# Fitting a nanobody to a DUF1826 protein

How does a binder cover an oily patch that has charges along its edge? This site, on a DUF1826 domain-containing protein from Chromobacteriaceae, mixes hydrophobic side chains with threonines and aspartates. Burying the former releases water, while burying the latter without polar partners carries a cost. All structures and outcomes here come from computation, not measurement.

Target: MTIAANRYASARLSDNLADLAAIFDPNVELCLYRRPPIADIAGYLCRAGRDGLPGLGWRRVLTPGEAVDAPLADLPGREALYADIAWLCDLYATLTGCDRVGARLEVLSGAMCPRFHVDRIGLRLLCCYQGPGTEWLPDAAADRARLGVDTQSGLVRDAAAIGRALPFSVLLLKGAGWPGANGGAIHRSPAPAPGEPRVLLALDAVC

Starting nanobody: QVQLQESGGGLVQPGGSLRLSCAASGTSVSSFAMGWYRQAPGKERELVASIFKRDRTIYAESVEGRFTISRDNVKNTLYLQMNSLKPEDTAMYYCRDIIKNSWGQGTQVTVSS

Modelled complex:
């Protein structure tokens, strides 16, 4: 390994929730908190999947500390999903200082173009409850000048450096609008496997 | 110009308690995010506890329930109350203004029988 000693410093991965505060470090573009799957949520999604995941694909403005009351099917494990969304909303609001959080719970079942991009606004929280998680390209492994080029030829300097989030991992991504960001976190959504839709929570600030 | 000065470290037996203090000048401890970090010999520096707007807190799992971060805006001082100390808590402890990226010089905590 002759690449610079800090080539992956822009991506901070940890099993320690407190390390999400590294998102405030100027050289960090993303943080990933690894956590084990939550069995009640996985069970809920398995049961709801038999009927096409009814009630998923919603958008709501949440207030931290308030219970999530979304129109999800009443199956075992639903309350665990509500509790986790509320917990993530509280975490996101703590880190951003925002009083309101835009939440999207999406079902992604079609093929998606695996094009790397950077979000244009401040900070996004992602948690994939089912299906393949978000992939990222660390800054040291990228040529950012190639992000805007149609082919993105030469964008990836080291394909082995591409990271992938496991289900239930909590990912914070700086966008280009983050104060002092060095271009933001380069990431993409993987295509789901046939018959296995992605279930993705995305949180954004409503300040 | 931000200056952070830690105090309150020392030698303590397992199960004991210490309170660390961090006196701030050139910034307010009510800054958006303040934190306590630690570095044990041969280990990377890790965040132990952080306090955010409206005194919302986040703790490392290894210290949750045992450590409490707080601040006193009148004294402009950040605190870390450490209870039920274990030998693995032995480290140099650092105060940080996370937003301004300013560090104190550290105070040693040693937990040993």
């Amino acid at each position: 390994m002759t690449i610079a000693a800090n080539r992956y410093a822009s991506a901070r991965l940890s099993d320690n929730l407190a390390d999400l505060a590294a998102i405030f470090d100027p050289n960090v573009e993303l943080c990933l908190y690894r956590r084990p799957p939550i069995a009640d949520i996985a069970g809920y999604l398995c049961r709801a999947g038999r009927d096409g995941l009814p009630g998923l694909g919603w958008r709501r403005v949440l207030t931290p500390g308030e219970a999530v009351d979304a129109p999800l099917a009443d199956l075992p494990g639903r309350e665990a999903l509500y509790a986790d969304i509320a917990w993530l909303c509280d975490l996101y609001a703590t880190l951003t200082g925002c009083d309101r959080v835009g939440a999207r719970l999406e079902v992604l079942s079609g093929a998606m173009c695996p094009r790397f991009h950077v979000d244009r606004i401040g900070l996004r929280l992602l948690c994939c409850y089912q299906g393949p998680g978000t992939e990222w390209l660390p800054d040291a492994a990228a040529d950012r000048a190639r992000l805007g080029v149609d082919t993105q030829s030469g964008l990836v300097r080291d394909a082995a450096a591409i990271g992938r989030a496991l289900p239930f991992s909590v990912l914070l991504l700086k966008g280009a609008g983050w104060p002092g960001a060095n271009g933001g976190a380069i990431h993409r959504s993987p295509a789901p496997a046939p018959g296995e839709p992605r279930v993705l929570l995305a949180l954004d600030a409503v300040c | 110009q931000v200056q952070l000065q830690e105090s309150g470290g020392g030698l303590v037996q397992p199960g004991g308690s210490l309170r660390l203090s961090c006196a701030a000048s050139g910034t307010s401890v009510s800054s958006f995010a303040m934190g306590w970090y630690r570095q044990a010999p041969g280990k990377e520096r890790e965040l132990v506890a952080s306090i955010f707007k409206r005194d919302r807190t986040i703790y490392a799992e290894s210290v949750e329930g045992r450590f409490t971060i707080s601040r006193d805006n009148v004294k402009n001082t950040l605190y870390l109350q450490m209870n039920s100390l274990k030998p693995e808590d032995t480290a140099m402890y650092y105060c940080r203004d996370i937003i301004k990226n300013s560090w104190g010089q550290g105070t040693q905590v040693t937990v040993s029988s």

Numbering is sequential along each chain, with no antibody scheme. In the starting model, binder F32, F52, I98 and I99 gather around target F24. Binder L47 touches target A18, and binder I58 meets target L17, A18 and T94. Binder R54, R56 and R96 form salt bridges with target D99, D90 and D25, respectively.

Each variant carries a change to the binder and is compared with the parent, the best design so far. The parent stays the same unless a change is carried forward.

## 1. F32H

Does F32H strengthen the binder's predicted hold on the target?

Result: No, predicted binding is far weaker. In CDR1, F32 lies against target F24, L95, T96 and G97. With histidine, the binder cannot be placed reliably. The more polar ring may suit this partly oily surface poorly.

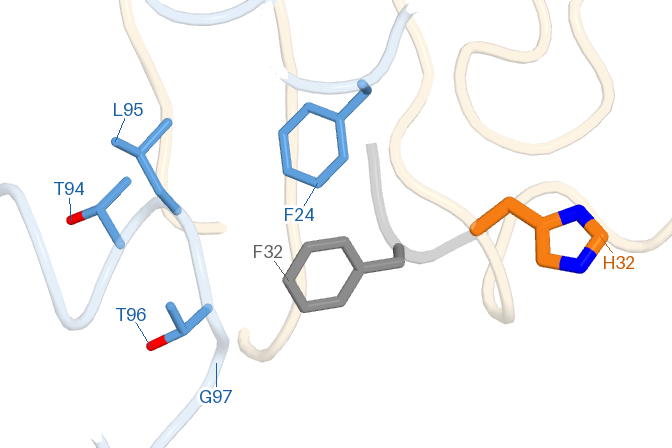
F32H beside target F24 and T94 to G97, with the old side chain gray, the new one orange and target residues blue. Throughout, dashed lines are the polar contacts of just the one model drawn; the text counts only contacts that most of the models share.

## 2. F52V

Should F52V be considered a predicted downgrade from the parent?

Result: Yes, a large one. In CDR2, F52 spans target F24, T94 and L95, whereas the valine variant has no dependable docked structure. Valine is hydrophobic too, but probably too short to cover that stretch.

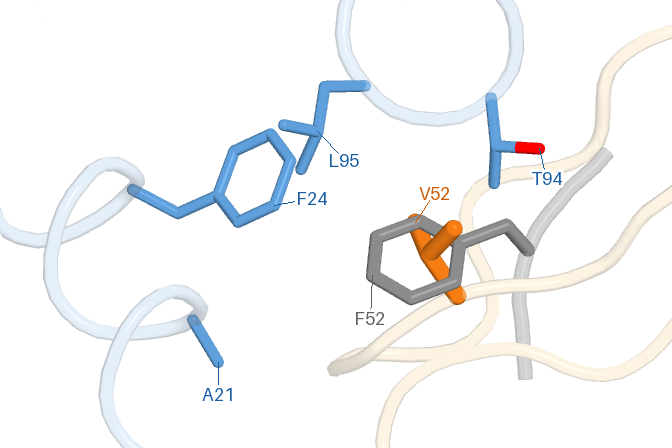
F52V with target A21, F24, T94 and L95.

## 3. F52Q

Is predicted binding lost with F52Q?

Result: Yes, it declines sharply. Glutamine reaches farther than valine, yet the binder's placement is again uncertain. A flexible chain ending in a polar amide seems a poor substitute for a ring against target F24 and L95.

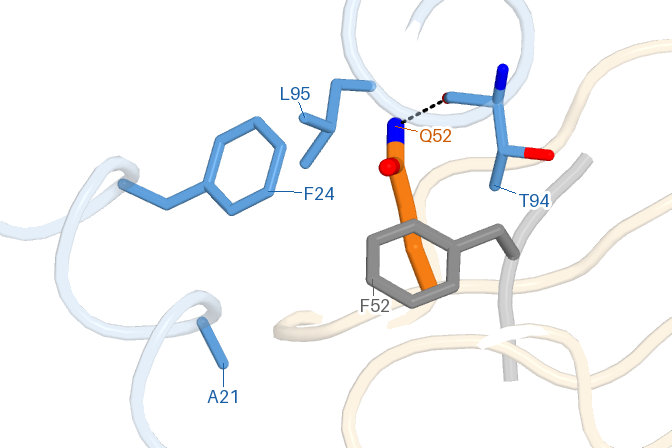
F52Q near target A21, F24, T94 and L95.

## 4. I98V

Does I98V tighten the modelled grip?

Result: No, it loosens greatly. This CDR3 residue touches target F24 as either isoleucine or valine, but binder I58 loses target L17. The shorter side chain may let the binder shift, although the contacts hardly explain so large an effect.

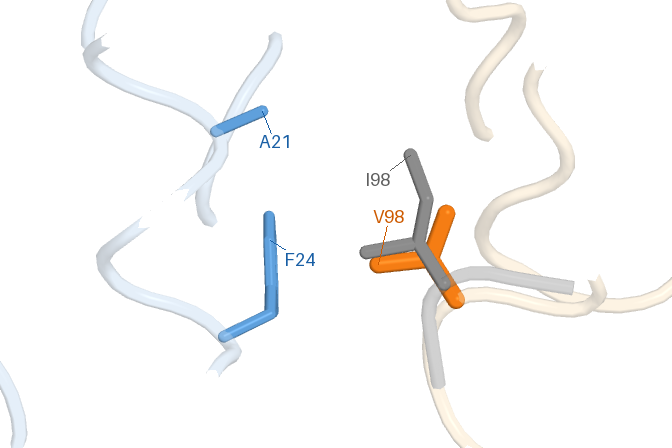
I98V beside target A21 and F24.

## 5. F52K

Is F52K expected to be a step down from the parent?

Result: Yes, a steep one. The ring's contacts with target F24, T94 and L95 give way to an unresolved binding arrangement. Lysine removes the flat hydrophobic face and brings a charge that is probably costly to bury here.

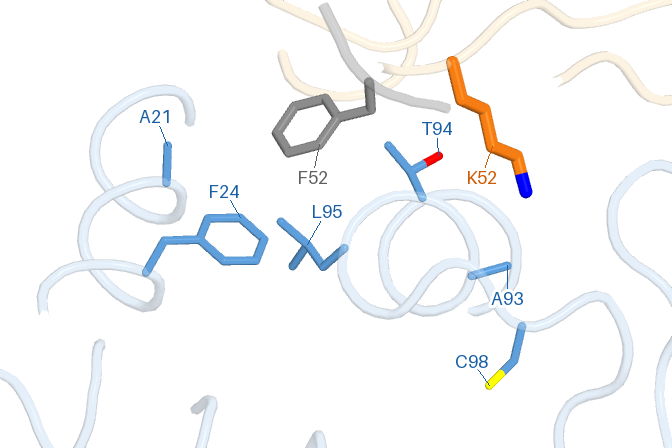
F52K among target A21, F24, A93, T94, L95 and C98.

## 6. F32I

Does predicted binding suffer with F32I?

Result: Yes, badly. Isoleucine keeps target F24 but gives up L95, T96 and G97. Binder A33 now reaches target F24 and binder F52 reaches target A21, while binder R56 loses its hydrogen bonds to target T94 and the D90 backbone. Branching close to the backbone may force an awkward fit.

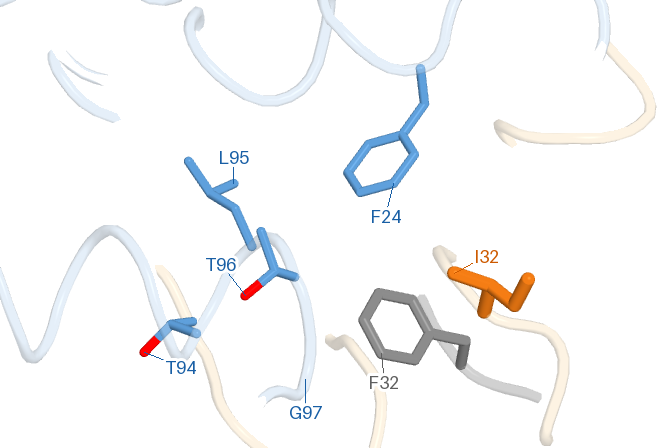
F32I with target F24 and T94 to G97.

## 7. I58T

Does I58T strengthen binding in the model?

Result: No, binding becomes much weaker. In CDR2, I58 rests against target L17, A18 and T94; with threonine, no trustworthy complex emerges. A smaller, more polar side chain likely covers this hydrophobic helical surface less well.

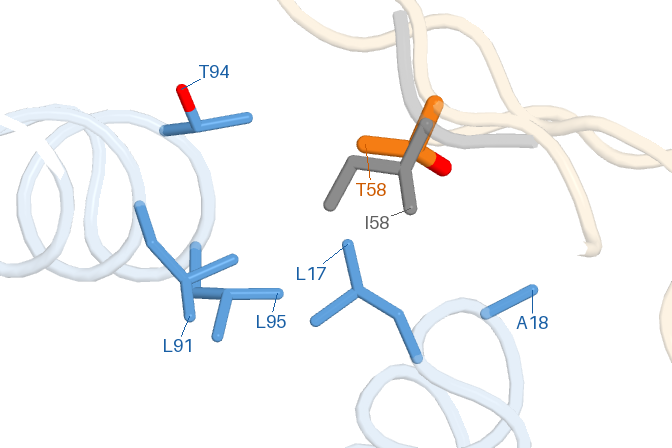
I58T, overlaid on the parent's pose, with target L17, A18, L91, T94 and L95.

## 8. K53F

Should K53F count as a predicted downgrade?

Result: Yes, a severe one. K53, in CDR2, only grazes target G97, yet phenylalanine leaves the docking in doubt. That slight contact does not explain the loss, though lysine's charge or flexibility may matter near the acidic edge.

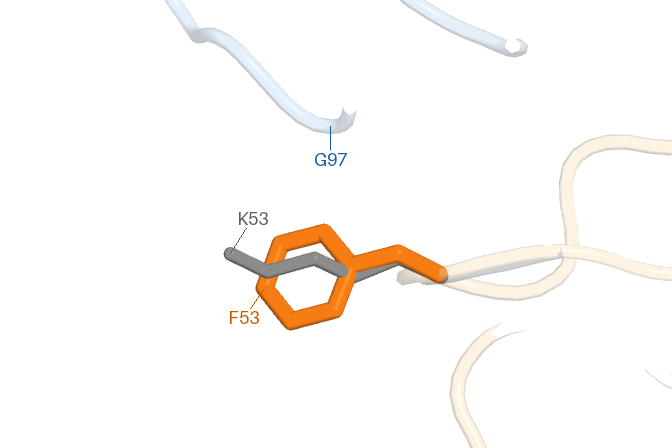
K53F, overlaid on the parent's pose, beside target G97.

## 9. F32Q

Is modelled binding lost with F32Q?

Result: Yes, it declines, though less than with histidine or isoleucine. Glutamine trades the ring's packing for a hydrogen bond to the backbone of target L95, and binder R56 loses its bond to the target D90 backbone. The new bond apparently repays only part of the loss.

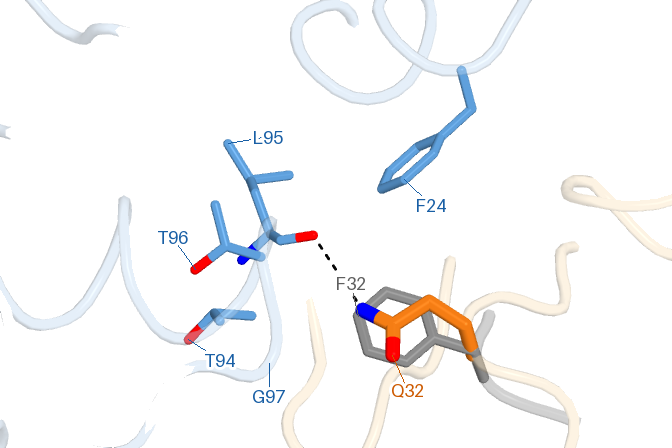
F32Q near target F24 and T94 to G97.

## 10. I58Y

Does I58Y strengthen the predicted hold on the target?

Result: Yes, it does. Tyrosine keeps target L17, A18 and T94 and adds L91. Binder R54 loses its salt bridge to target D99, and binder R56 its hydrogen bonds to target T94 and the D90 backbone. Broader hydrophobic coverage seems to outweigh those losses. I58Y is carried forward.

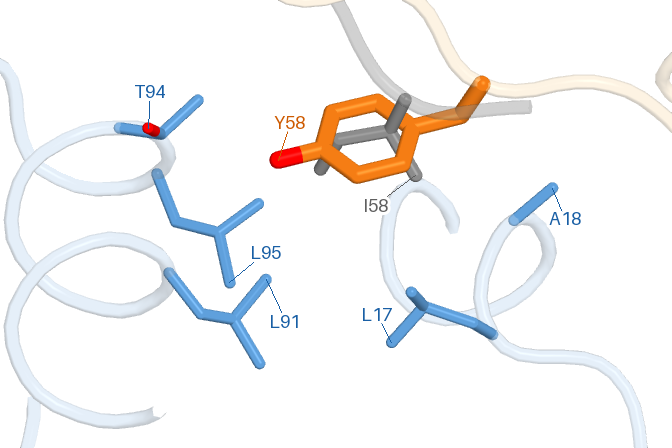
I58Y with target L17, A18, L91, T94 and L95.

## 11. F52I

Is F52I a predicted downgrade from this new parent?

Result: Yes, a major one. F52 still covers target F24, T94 and L95 in the parent, but the isoleucine variant finds no convincing placement. As with valine, hydrophobicity alone appears insufficient without the ring's breadth.

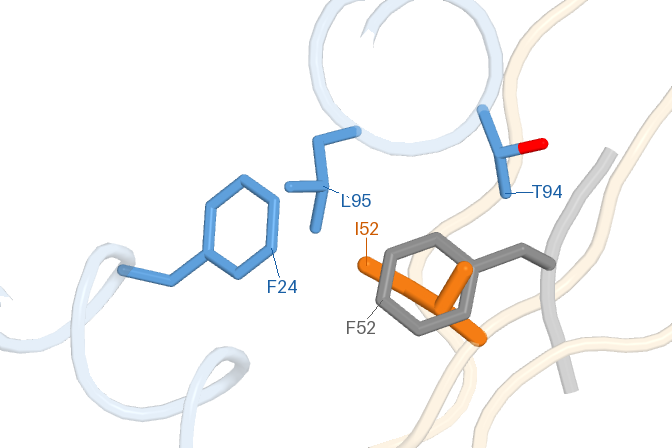
F52I beside target F24, T94 and L95.

## 12. F32L

Is predicted binding lost with F32L?

Result: No, it is gained. F32 touches target F24 and T94 through G97 in this parent, while leucine touches just T96. Binder R54 gains a hydrogen bond to target T94, so the smaller residue may let CDR2 settle better. Leucine branches farther from the backbone than isoleucine, but F32I had a different parent, so shape may not be the only difference. F32L is carried forward.

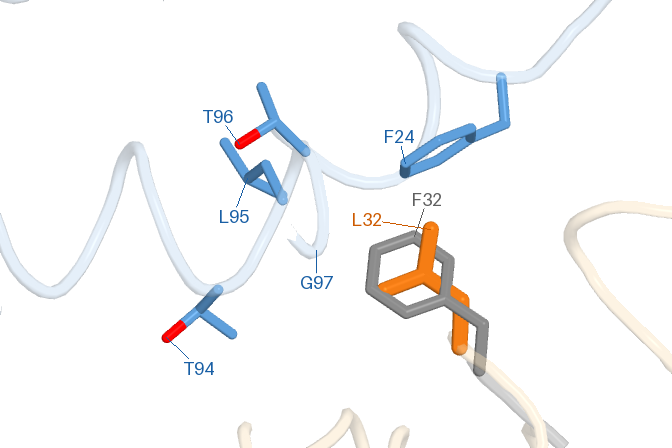
F32L with target F24 and T94 to G97.

## 13. R54E

Does R54E improve the computed grip?

Result: No, it weakens drastically. In CDR2, R54 now forms a salt bridge with target D90 as well as its hydrogen bond to T94. With glutamate, the model offers no credible arrangement. Reversing the charge probably turns attraction to D90 into repulsion.

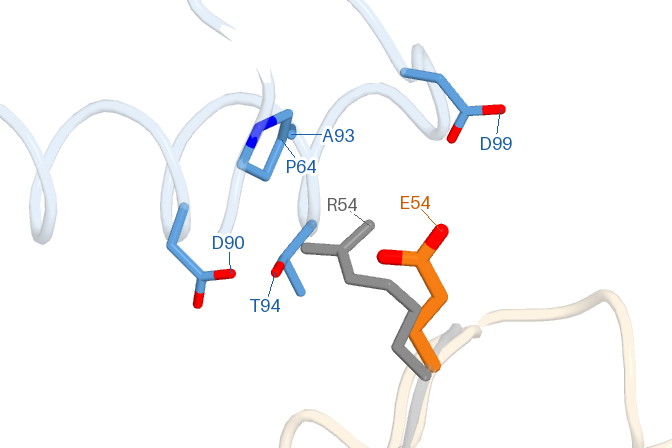
R54E, overlaid on the parent's pose, with target P64, D90, A93, T94 and D99.

## 14. I98Y

Should I98Y be considered a predicted downgrade?

Result: No, an upgrade. Tyrosine keeps target F24 and extends to A21. Binder R96 gains a hydrogen bond to the target F24 backbone, although binder Y58 slips off target T94. Together with the loss for valine, this suggests that the position rewards a larger hydrophobic surface. I98Y is carried forward.

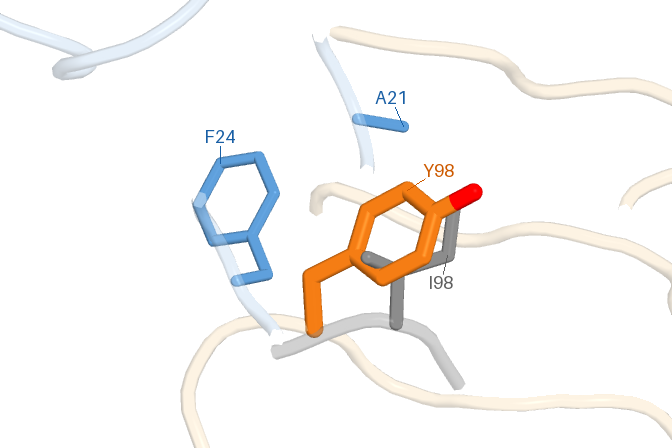
I98Y beside target A21 and F24.

## 15. I99M

Does predicted binding fall with I99M?

Result: No, it is roughly preserved. In CDR3, I99 now only brushes target F24. Flexible methionine makes fuller contact, and binder K53 gains a salt bridge to target D99. These additions bring no clear benefit, so the parent keeps isoleucine.

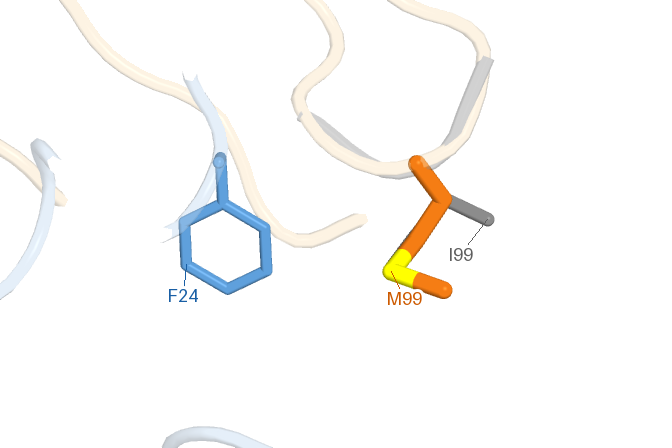
I99M next to target F24.

## 16. F52L

Does F52L strengthen the modelled hold?

Result: No, binding gets weaker. Leucine only skims target F24, T94 and L95, where phenylalanine sits snugly, and binder A33 comes into contact with target F24. The loss is milder than for earlier changes here, albeit in a different parent. Leucine seems to fill the space only partly.

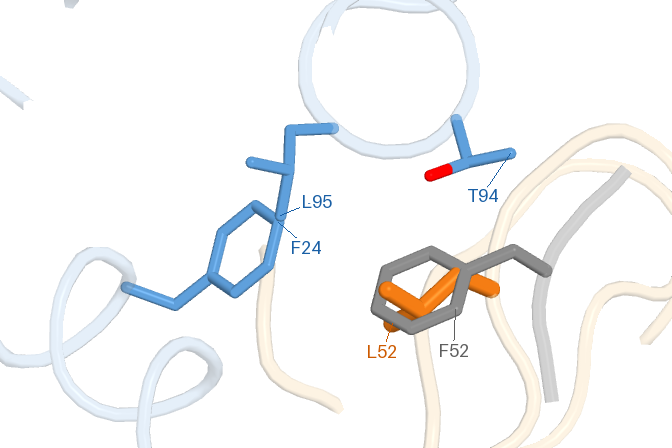
F52L with target F24, T94 and L95.

## 17. Y58D

Is Y58D expected to be a downgrade from the parent?

Result: Yes, a large one. Y58 covers target L17 and A18, while the aspartate variant cannot be docked with confidence. A short, charged side chain presumably leaves those residues uncovered, echoing the threonine result.

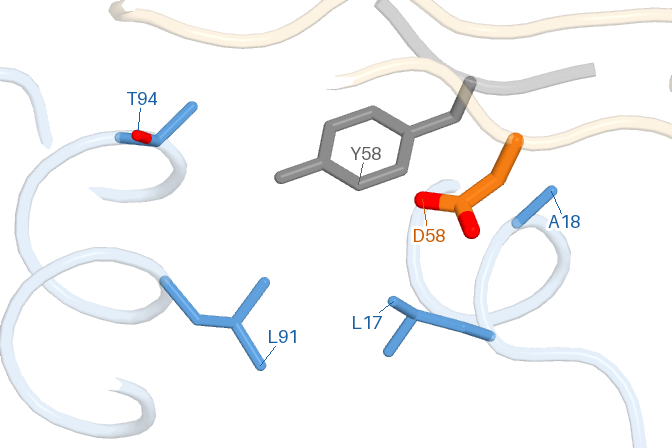
Y58D, overlaid on the parent's pose, with target L17, A18, L91 and T94.

## 18. Y98K

Is predicted binding lost with Y98K?

Result: Yes, it declines. Lysine still meets target F24, plausibly through its hydrocarbon stem, but loses A21. Binder L32 picks up contacts with target T96 and G97 that this parent lacks. They apparently cannot make up for the broad tyrosine ring.

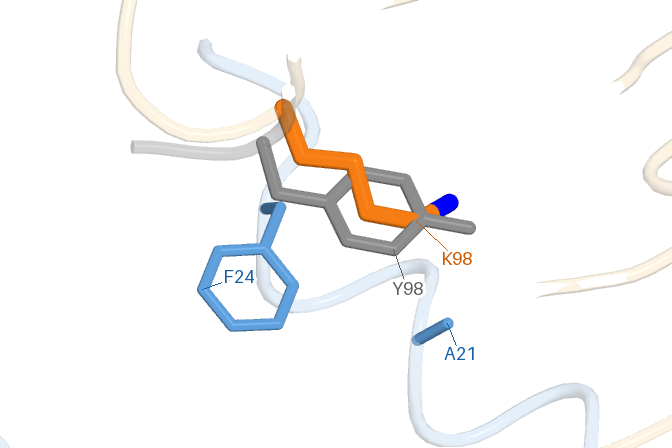
Y98K beside target A21 and F24.

## What the predictions favor

The best design is F32L + I58Y + I98Y. It is predicted to bind far better than the start, with a confidently modelled interface.

Final nanobody: QVQLQESGGGLVQPGGSLRLSCAASGTSVSSLAMGWYRQAPGKERELVASIFKRDRTYYAESVEGRFTISRDNVKNTLYLQMNSLKPEDTAMYYCRDYIKNSWGQGTQVTVSS

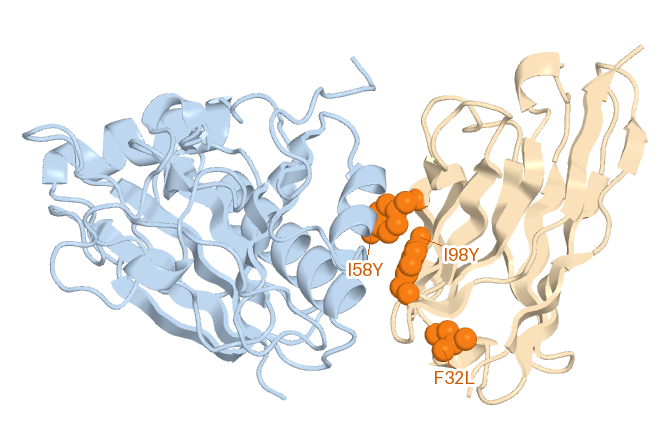
The final complex, with the target pale blue, the binder pale orange and the changed side chains as orange spheres.

The predictions favor aromatic side chains over the hydrophobic center. Binder F52 covers target F24, T94 and L95, and every replacement tried does worse. Binder Y98 covers target A21 and F24, while binder Y58 covers target L17 and A18, joined at A18 by framework L47. At binder position 32, leucine is preferred despite making little direct contact, perhaps because it leaves its neighbors room. Binder position 99 accepts isoleucine or methionine.

Around the edge, the models favor positive residues that can donate hydrogen bonds. Binder R54 and R56 pair with target D90 and also contact T94. Binder R96 pairs with target D25 and bonds to the F24 backbone, and binder K53 bonds to the target G97 backbone. R56 and R96 are never varied, so their importance is inferred from contacts alone.

On this evidence, avoid smaller or charged side chains at binder positions 52, 58 and 98, histidine, glutamine or isoleucine at 32, phenylalanine at 53, and a negative charge at 54.